Tuning a minibinder against an ArsR family regulator

The target is an ArsR family transcriptional regulator from Eubacteriales, or possibly one domain of it. The site is mostly helical, a hydrophobic patch bordered by polar and charged side chains.

Target sequence: MDDVKMIHSITEPTRFRILRLLFEHHYCVRALAKKLDISESAVSQHMRILRECGIVHGEKMGYQVHYRIERERLTRLFDGMAERLCAYPKGGKVTEQCTCEFMPECLCRGKRA

Starting 72-residue binder: GEAKEQAENLAEFVELAIKRIGSKMSPEIVRRLEFLERRARRKIKAIDDDDDDRAEALAKQILVEFEEILNQ

In silico complex, binder last:
Amino acid sequence: MDDVKMIHSITEPTRFRILRLLFEHHYCVRALAKKLDISESAVSQHMRILRECGIVHGEKMGYQVHYRIERERLTRLFDGMAERLCAYPKGGKVTEQCTCEFMPECLCRGKRA
Amino acid sequence: GEAKEQAENLAEFVELAIKRIGSKMSPEIVRRLEFLERRARRKIKAIDDDDDDRAEALAKQILVEFEEILNQ
């Protein structure tokens, strides 16, 4: 799934509310349905979409599946965007000394510091 | 409505991107993203909650502009 389609899919109002809840705690479908005031069936449909784009995963905890954010997937999304826009060593900060070998006149030189 | 809320969520996502990886992007790209976010929020505020057509058009515009910036 490309990044733009993923961003559009996860910003749908119900799915974005689910993601906000999952950033704080893991939840089962029933708990999410109660917090969102929608049916368990509706939550399951949204969760299928979120799981298919890789941003959540389920863990079996007793008789219920609990869902969590795939934090590594979010990291890859953001790191991939940064790499496309201005390639430099991973973990590096944009500094006055630009490390982008392919862009000696790059945007770093346009910054007046 | 739902369309206005999605536009709001898209603007929030742009803000999150600036926060998370803005230090890894050029200042020019950061300025374009900041301008997109501010303009989007201003336009969202002007849209009535029940004007789904304008809200949907704005949500699509935000996404297209974000994609254009990402694909520089």
């Amino acid at each position: 799934m490309d990044d733009v389609k993923m961003i559009h899919s996860i910003t749908e109002p119900t799915r974005f509310r689910i993601l906000r809840l999952l950033f704080e705690h893991h939840y089962c479908v029933r708990a999410l349905a109660k917090k969102l005031d929608i049916s368990e069936s509706a939550v399951s449909q949204h969760m299928r979409i979120l799981r298919e784009c890789g941003i959540v995963h389920g863990e079996k905890m007793g008789y219920q599946v609990h869902y969590r954010i795939e934090r590594e997937r979010l990291t890859r999304l953001f790191d991939g965007m940064a790499e496309r826009l201005c390639a430099y060593p991973k973990g590096g900060k944009v500094t006055e000394q630009c490390t982008c070998e392919f862009m000696p006149e790059c945007l770093c030189r346009g910054k007046r510091a | 409505g739902e369309a206005k809320e999605q536009a709001e969520n898209l603007a929030e996502f742009v803000e999150l991107a600036i926060k998370r990886i803005g230090s890894k992007m050029s200042p020019e790209i950061v300025r374009r993203l900041e301008f997109l976010e501010r303009r989007a929020r201003r336009k969202i505020k002007a849209i009535d909650d029940d004007d789904d057509d304008r809200a949907e058009a704005l949500a699509k515009q935000i996404l297209v502009e974000f994609e254009e910036i990402l694909n520089q």

Nothing here is measured in a lab: both the structures and the effects of mutations are computed predictions. Each variant is made from, and compared with, the best design so far, called the baseline. Target residues are labelled as such, and all others belong to the binder.

1. N9D+F13L sharply reduces predicted binding. In the baseline's first helix, N9 hydrogen-bonds to target R20 and the backbone of target T11, while F13 rests against target I7, L77 and F78. The variant cannot be placed reliably, so its contacts are unknown and either mutation could be responsible.

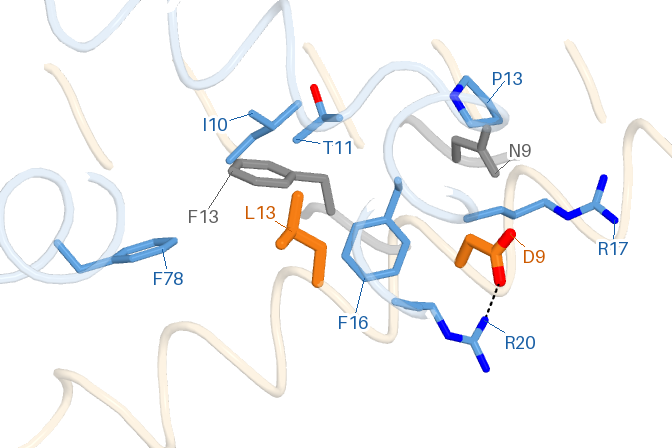
N9D+F13L near target T11, F16, R20 and F78, with old side chains gray, new ones orange and target residues blue. Here and below, any dashes link polar atoms that lie close in one sampled model; the text follows the consensus of the predictions, so the two can differ.

2. K24R+M25L improves predicted binding and becomes the baseline. At the end of helix 1, arginine keeps lysine's salt bridge to target D79 but gives up contact with target A82. In the following loop, leucine meets target L85 as methionine does. The less flexible leucine may suit that hydrophobic spot, though the contacts show no clear cause.

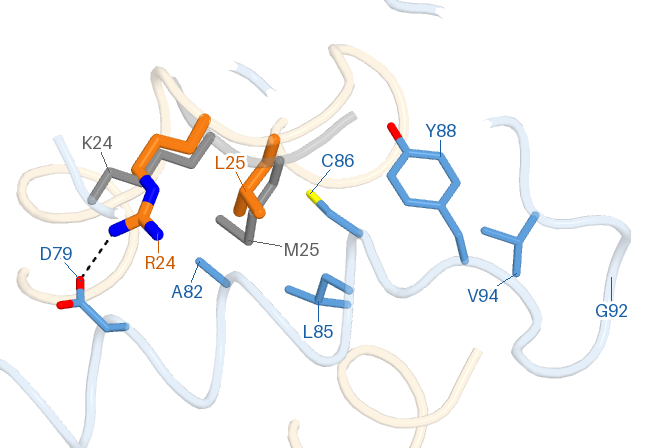
K24R+M25L with target D79, A82 and L85.

3. With L10F+E67Y, predicted binding is greatly reduced. Baseline L10 touches target T11, and E67 in helix 3 touches target V4. No dependable pose emerges for the variant, so crowding by the larger rings is only a guess.

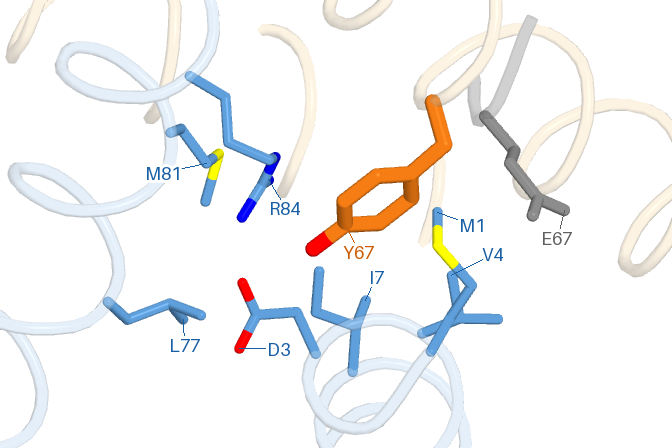
E67Y with target V4, I7 and R84.

4. E5L+L16I leaves predicted binding essentially unchanged, and the baseline stays. These helix 1 positions still contact target P13 and F78, respectively. The salt bridge from E5 to target R17 disappears, as does a hydrogen bond from N71 to target R84, suggesting that neither is essential here.

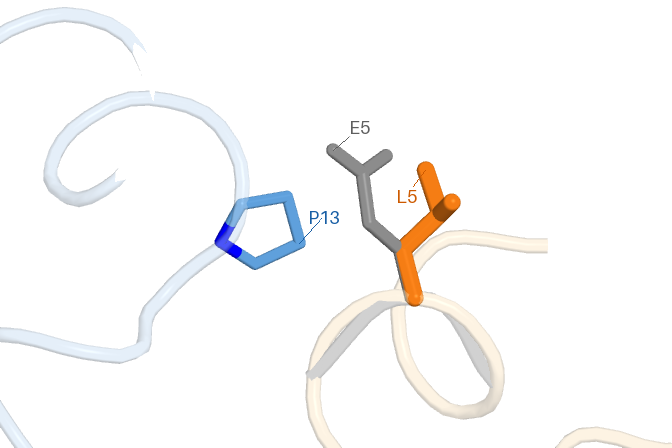
E5L beside target P13, with the old binder overlaid on the new pose.

5. E5Y+R20Q reduces predicted binding. Tyrosine stays against target P13, and glutamine, further along helix 1, against target F78. The links to target R17 and R84 go, but variant 4 tolerates those same losses, so the contacts don't explain the drop.

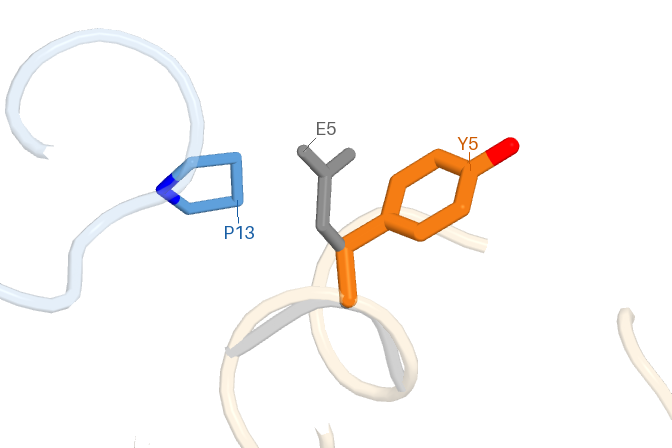
E5Y beside target P13, with the old binder overlaid on the new pose.

6. E5R+Q6L brings a large reduction in predicted binding. Arginine replaces the salt bridge to target R17 with a potentially repulsive charge. Leucine touches target H8 and T11 but cannot make glutamine's hydrogen bonds to them. Further off, F13 loses target L77, and both F13 and F66 lose target M81, so the damage may be both polar and hydrophobic.

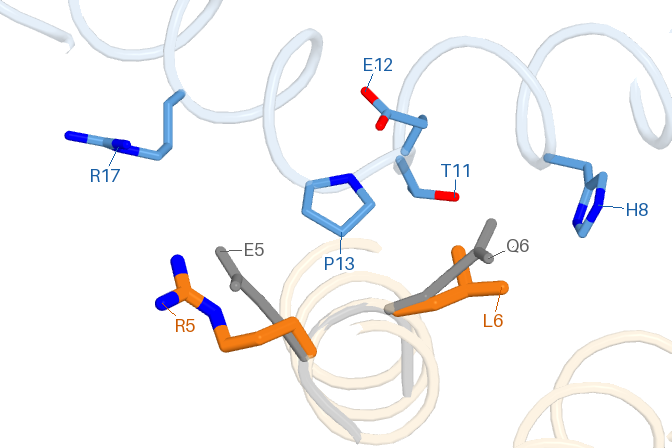
E5R+Q6L with target H8, T11 and R17, the old binder superimposed on the new pose.

7. Predicted binding is much reduced by L10E+L25H. Glutamate still meets target T11, but histidine trades target L85 for target A82. The binder shifts, separating F13 and I21 from target M81. Swapping two leucines for polar side chains plausibly unsettles the hydrophobic face.

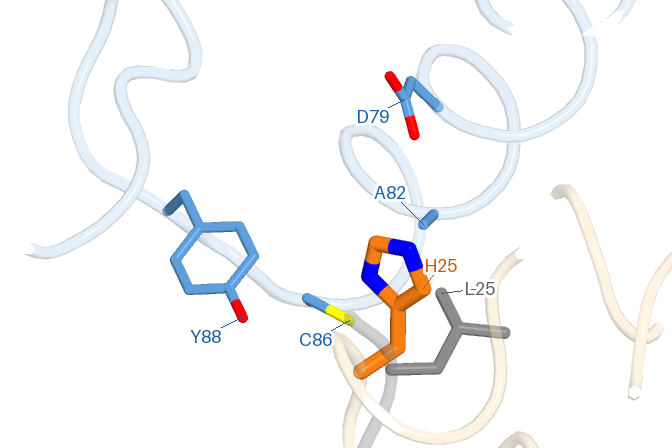
L25H with target D79, A82 and C86, the old binder superimposed on the new pose.

8. With Q6H+A59V, predicted binding is improved, and both mutations carry forward. Histidine preserves the hydrogen bonds to target T11 and the target H8 backbone, while adding packing against target H8, E12 and P13. V59 in helix 3 only grazes target H8, where alanine has no lasting contact, and F13 picks up target T11. A ring that also hydrogen-bonds is an appealing explanation, but neither mutation is tested alone.

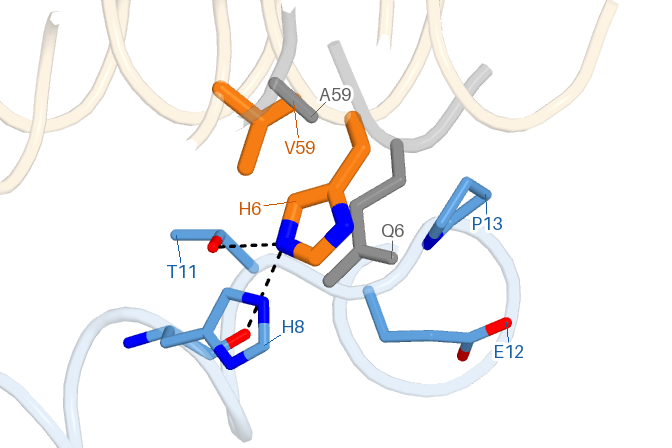
Q6H+A59V with target H8, T11, E12 and P13.

9. L58Y+K60E reduces predicted binding. Neither helix 3 position holds a consistent target contact in the baseline, and afterward E60 merely brushes target H8. Direct contacts don't account for this; altered charge or helix packing might.

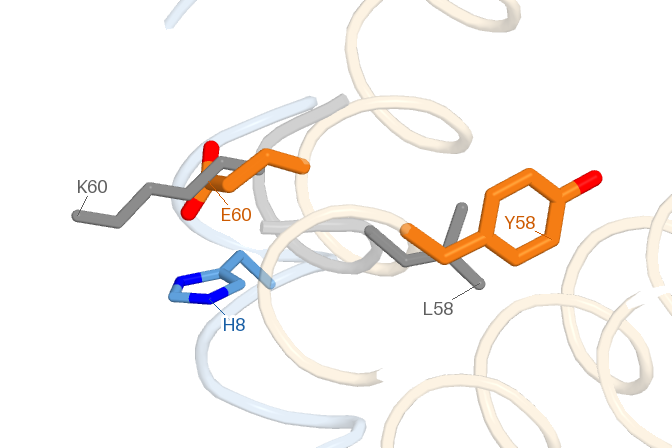
L58Y+K60E with target H8.

10. For F13Q+L63M, predicted binding is strongly reduced. F13 spans target I7, T11, L77, F78 and M81, whereas glutamine reaches only target I7 and T11. Methionine in helix 3 retains leucine's contacts with target V4 and H8. The pose moves, and helix 3 loses contacts with target M81, R84 and L85. The phenyl ring probably helps seat the binder, although L63M may contribute to the loss.

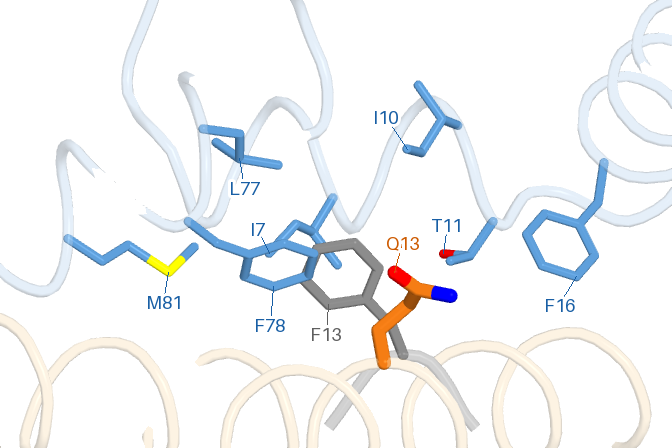
F13Q with target I7, T11, L77, F78 and M81.

11. H6Y+L63Y greatly reduces predicted binding. Both tyrosines keep their predecessors' neighbours and add hydrogen bonds to target H8, but position 6 loses its bond to target T11. That loss or the extra bulk may be the cost. New hydrogen bonds alone do not guarantee a better interface.

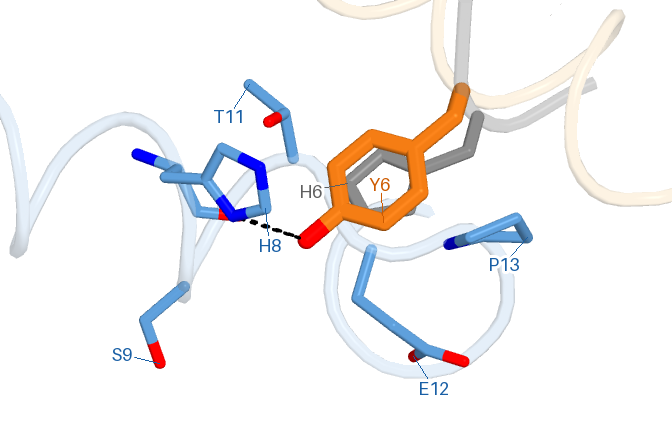
H6Y with target H8, T11, E12 and P13.

12. After L10V+S23P, predicted binding is about the same, so neither mutation is kept. Valine maintains the contact with target T11, suggesting that a smaller aliphatic side chain suffices. Proline, late in helix 1, drops serine's faint touch on target L107. Elsewhere, L63 gains target I7, while F13 loses target T11 and L16 loses target F78.

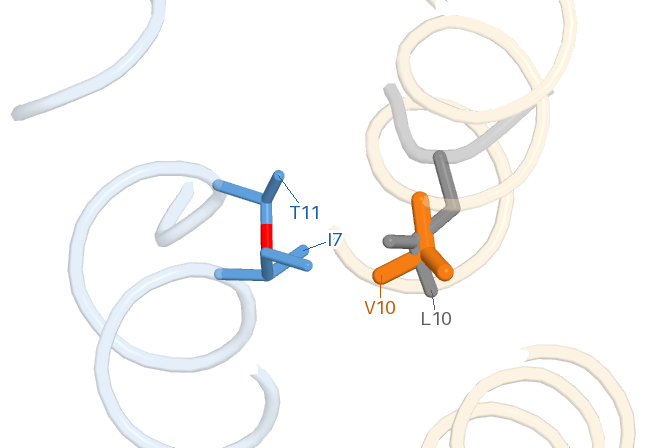
L10V with target I7 and T11.

13. H6R+R24K leaves predicted binding sharply reduced. R6 still bonds to the target H8 backbone but lacks histidine's hydrogen bond to target T11 and its contact with target P13. F13 also loses target T11 and M81. Lysine keeps the salt bridge to target D79 and regains target A82, which makes position 6 the likelier cause without clearing the reversion.

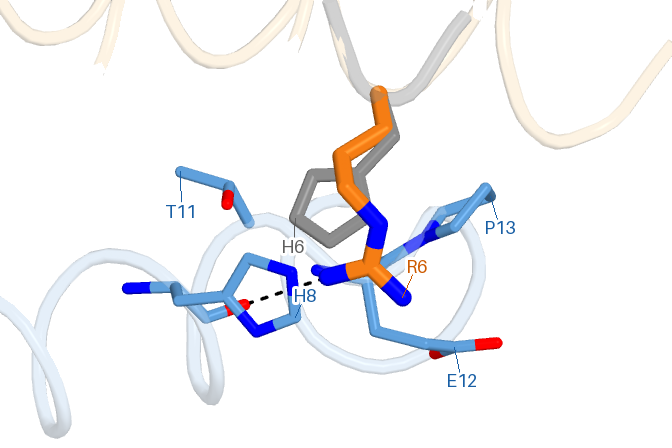
H6R with target H8, T11, E12 and P13.

14. Predicted binding is heavily reduced with F13H+L70G. Histidine retains target I7, T11 and F78 but misses target L77 and M81. Near the end of helix 3, L70 lies against target M81 and L85, whereas glycine scarcely reaches target R84 and L85. The N71 hydrogen bond to target R84 also goes. Both mutations remove hydrophobic surface, and glycine may loosen the helix too.

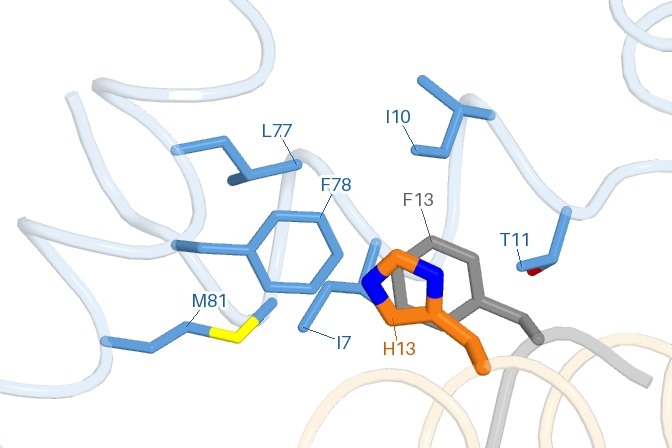
F13H with target I7, L77, F78 and M81.

15. F66L+N71D improves predicted binding, giving a new baseline. In helix 3, the smaller leucine keeps target I7 and lets go of target M81. Aspartate turns the hydrogen bond with target R84 into a salt bridge. Charge pairing at the edge of the patch is a plausible reason, though leucine may also fit better.

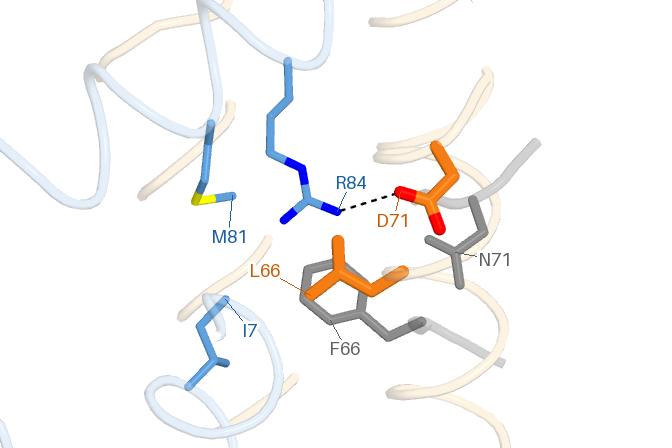
F66L+N71D with target I7, M81 and R84.

16. E12Y+L25Y causes a large reduction in predicted binding. In helix 1, Y12 stays against target F16 but forfeits the salt bridge to target R20. In the loop, Y25 meets target A82 instead of target L85, as histidine does in variant 7. The bridge from D71 to target R84 also breaks. Lost charge pairs and poorer loop packing could both matter.

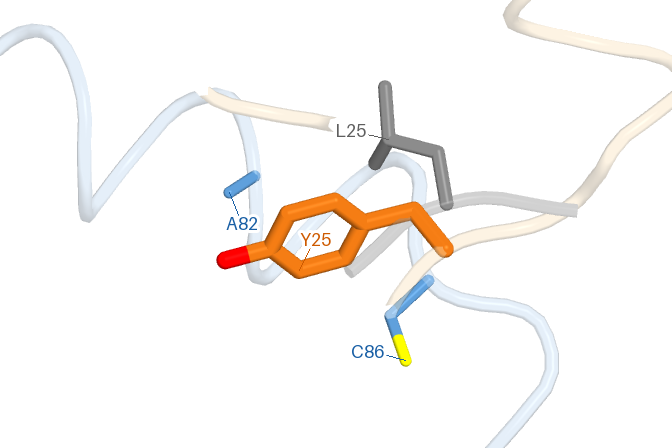
L25Y with target A82 and C86, the old binder overlaid on the new pose.

The best design is variant 15, carrying Q6H+K24R+M25L+A59V+F66L+N71D. Its predicted binding is greatly improved over the start, and its interface is modelled with confidence.

Final sequence: GEAKEHAENLAEFVELAIKRIGSRLSPEIVRRLEFLERRARRKIKAIDDDDDDRAEALVKQILVELEEILDQ

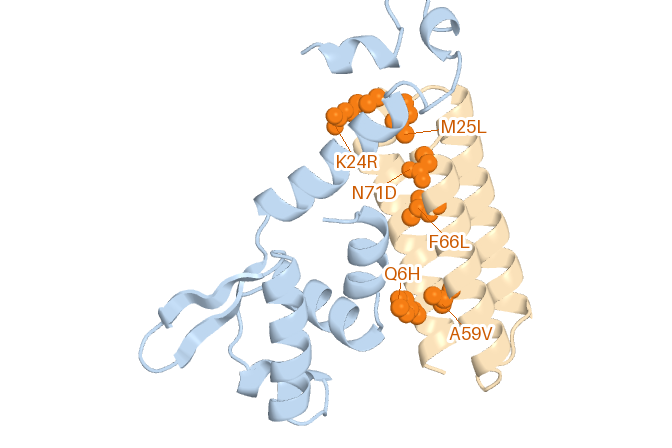
The final complex, with the target pale blue, the binder pale orange and side chains that differ from the start as orange spheres.

So what does this target want? Since the mutations come in pairs, single-position preferences are inferences. The predictions favor a hydrophobic center, with phenylalanine at 13 against target I7, L77, F78 and M81, supported by I21. Around it they favor aliphatic side chains: leucine or valine at 10, leucines at 25 and 70 against target L85, and leucines at 63 and 66 against target V4 and I7, respectively.

At the rim, the predictions favor histidine at 6 and asparagine at 9, both hydrogen-bonding to target T11. They also favor complementary charges: binder E12 with target R20, binder R24 with target D79, and binder D71 with target R84. The salt bridge at position 5 appears dispensable. They disfavor variants with smaller or more polar residues at 13, glycine at 70, aromatic rings at 10, 25 or 63, or a residue at 6 that gives up the hydrogen bond to target T11.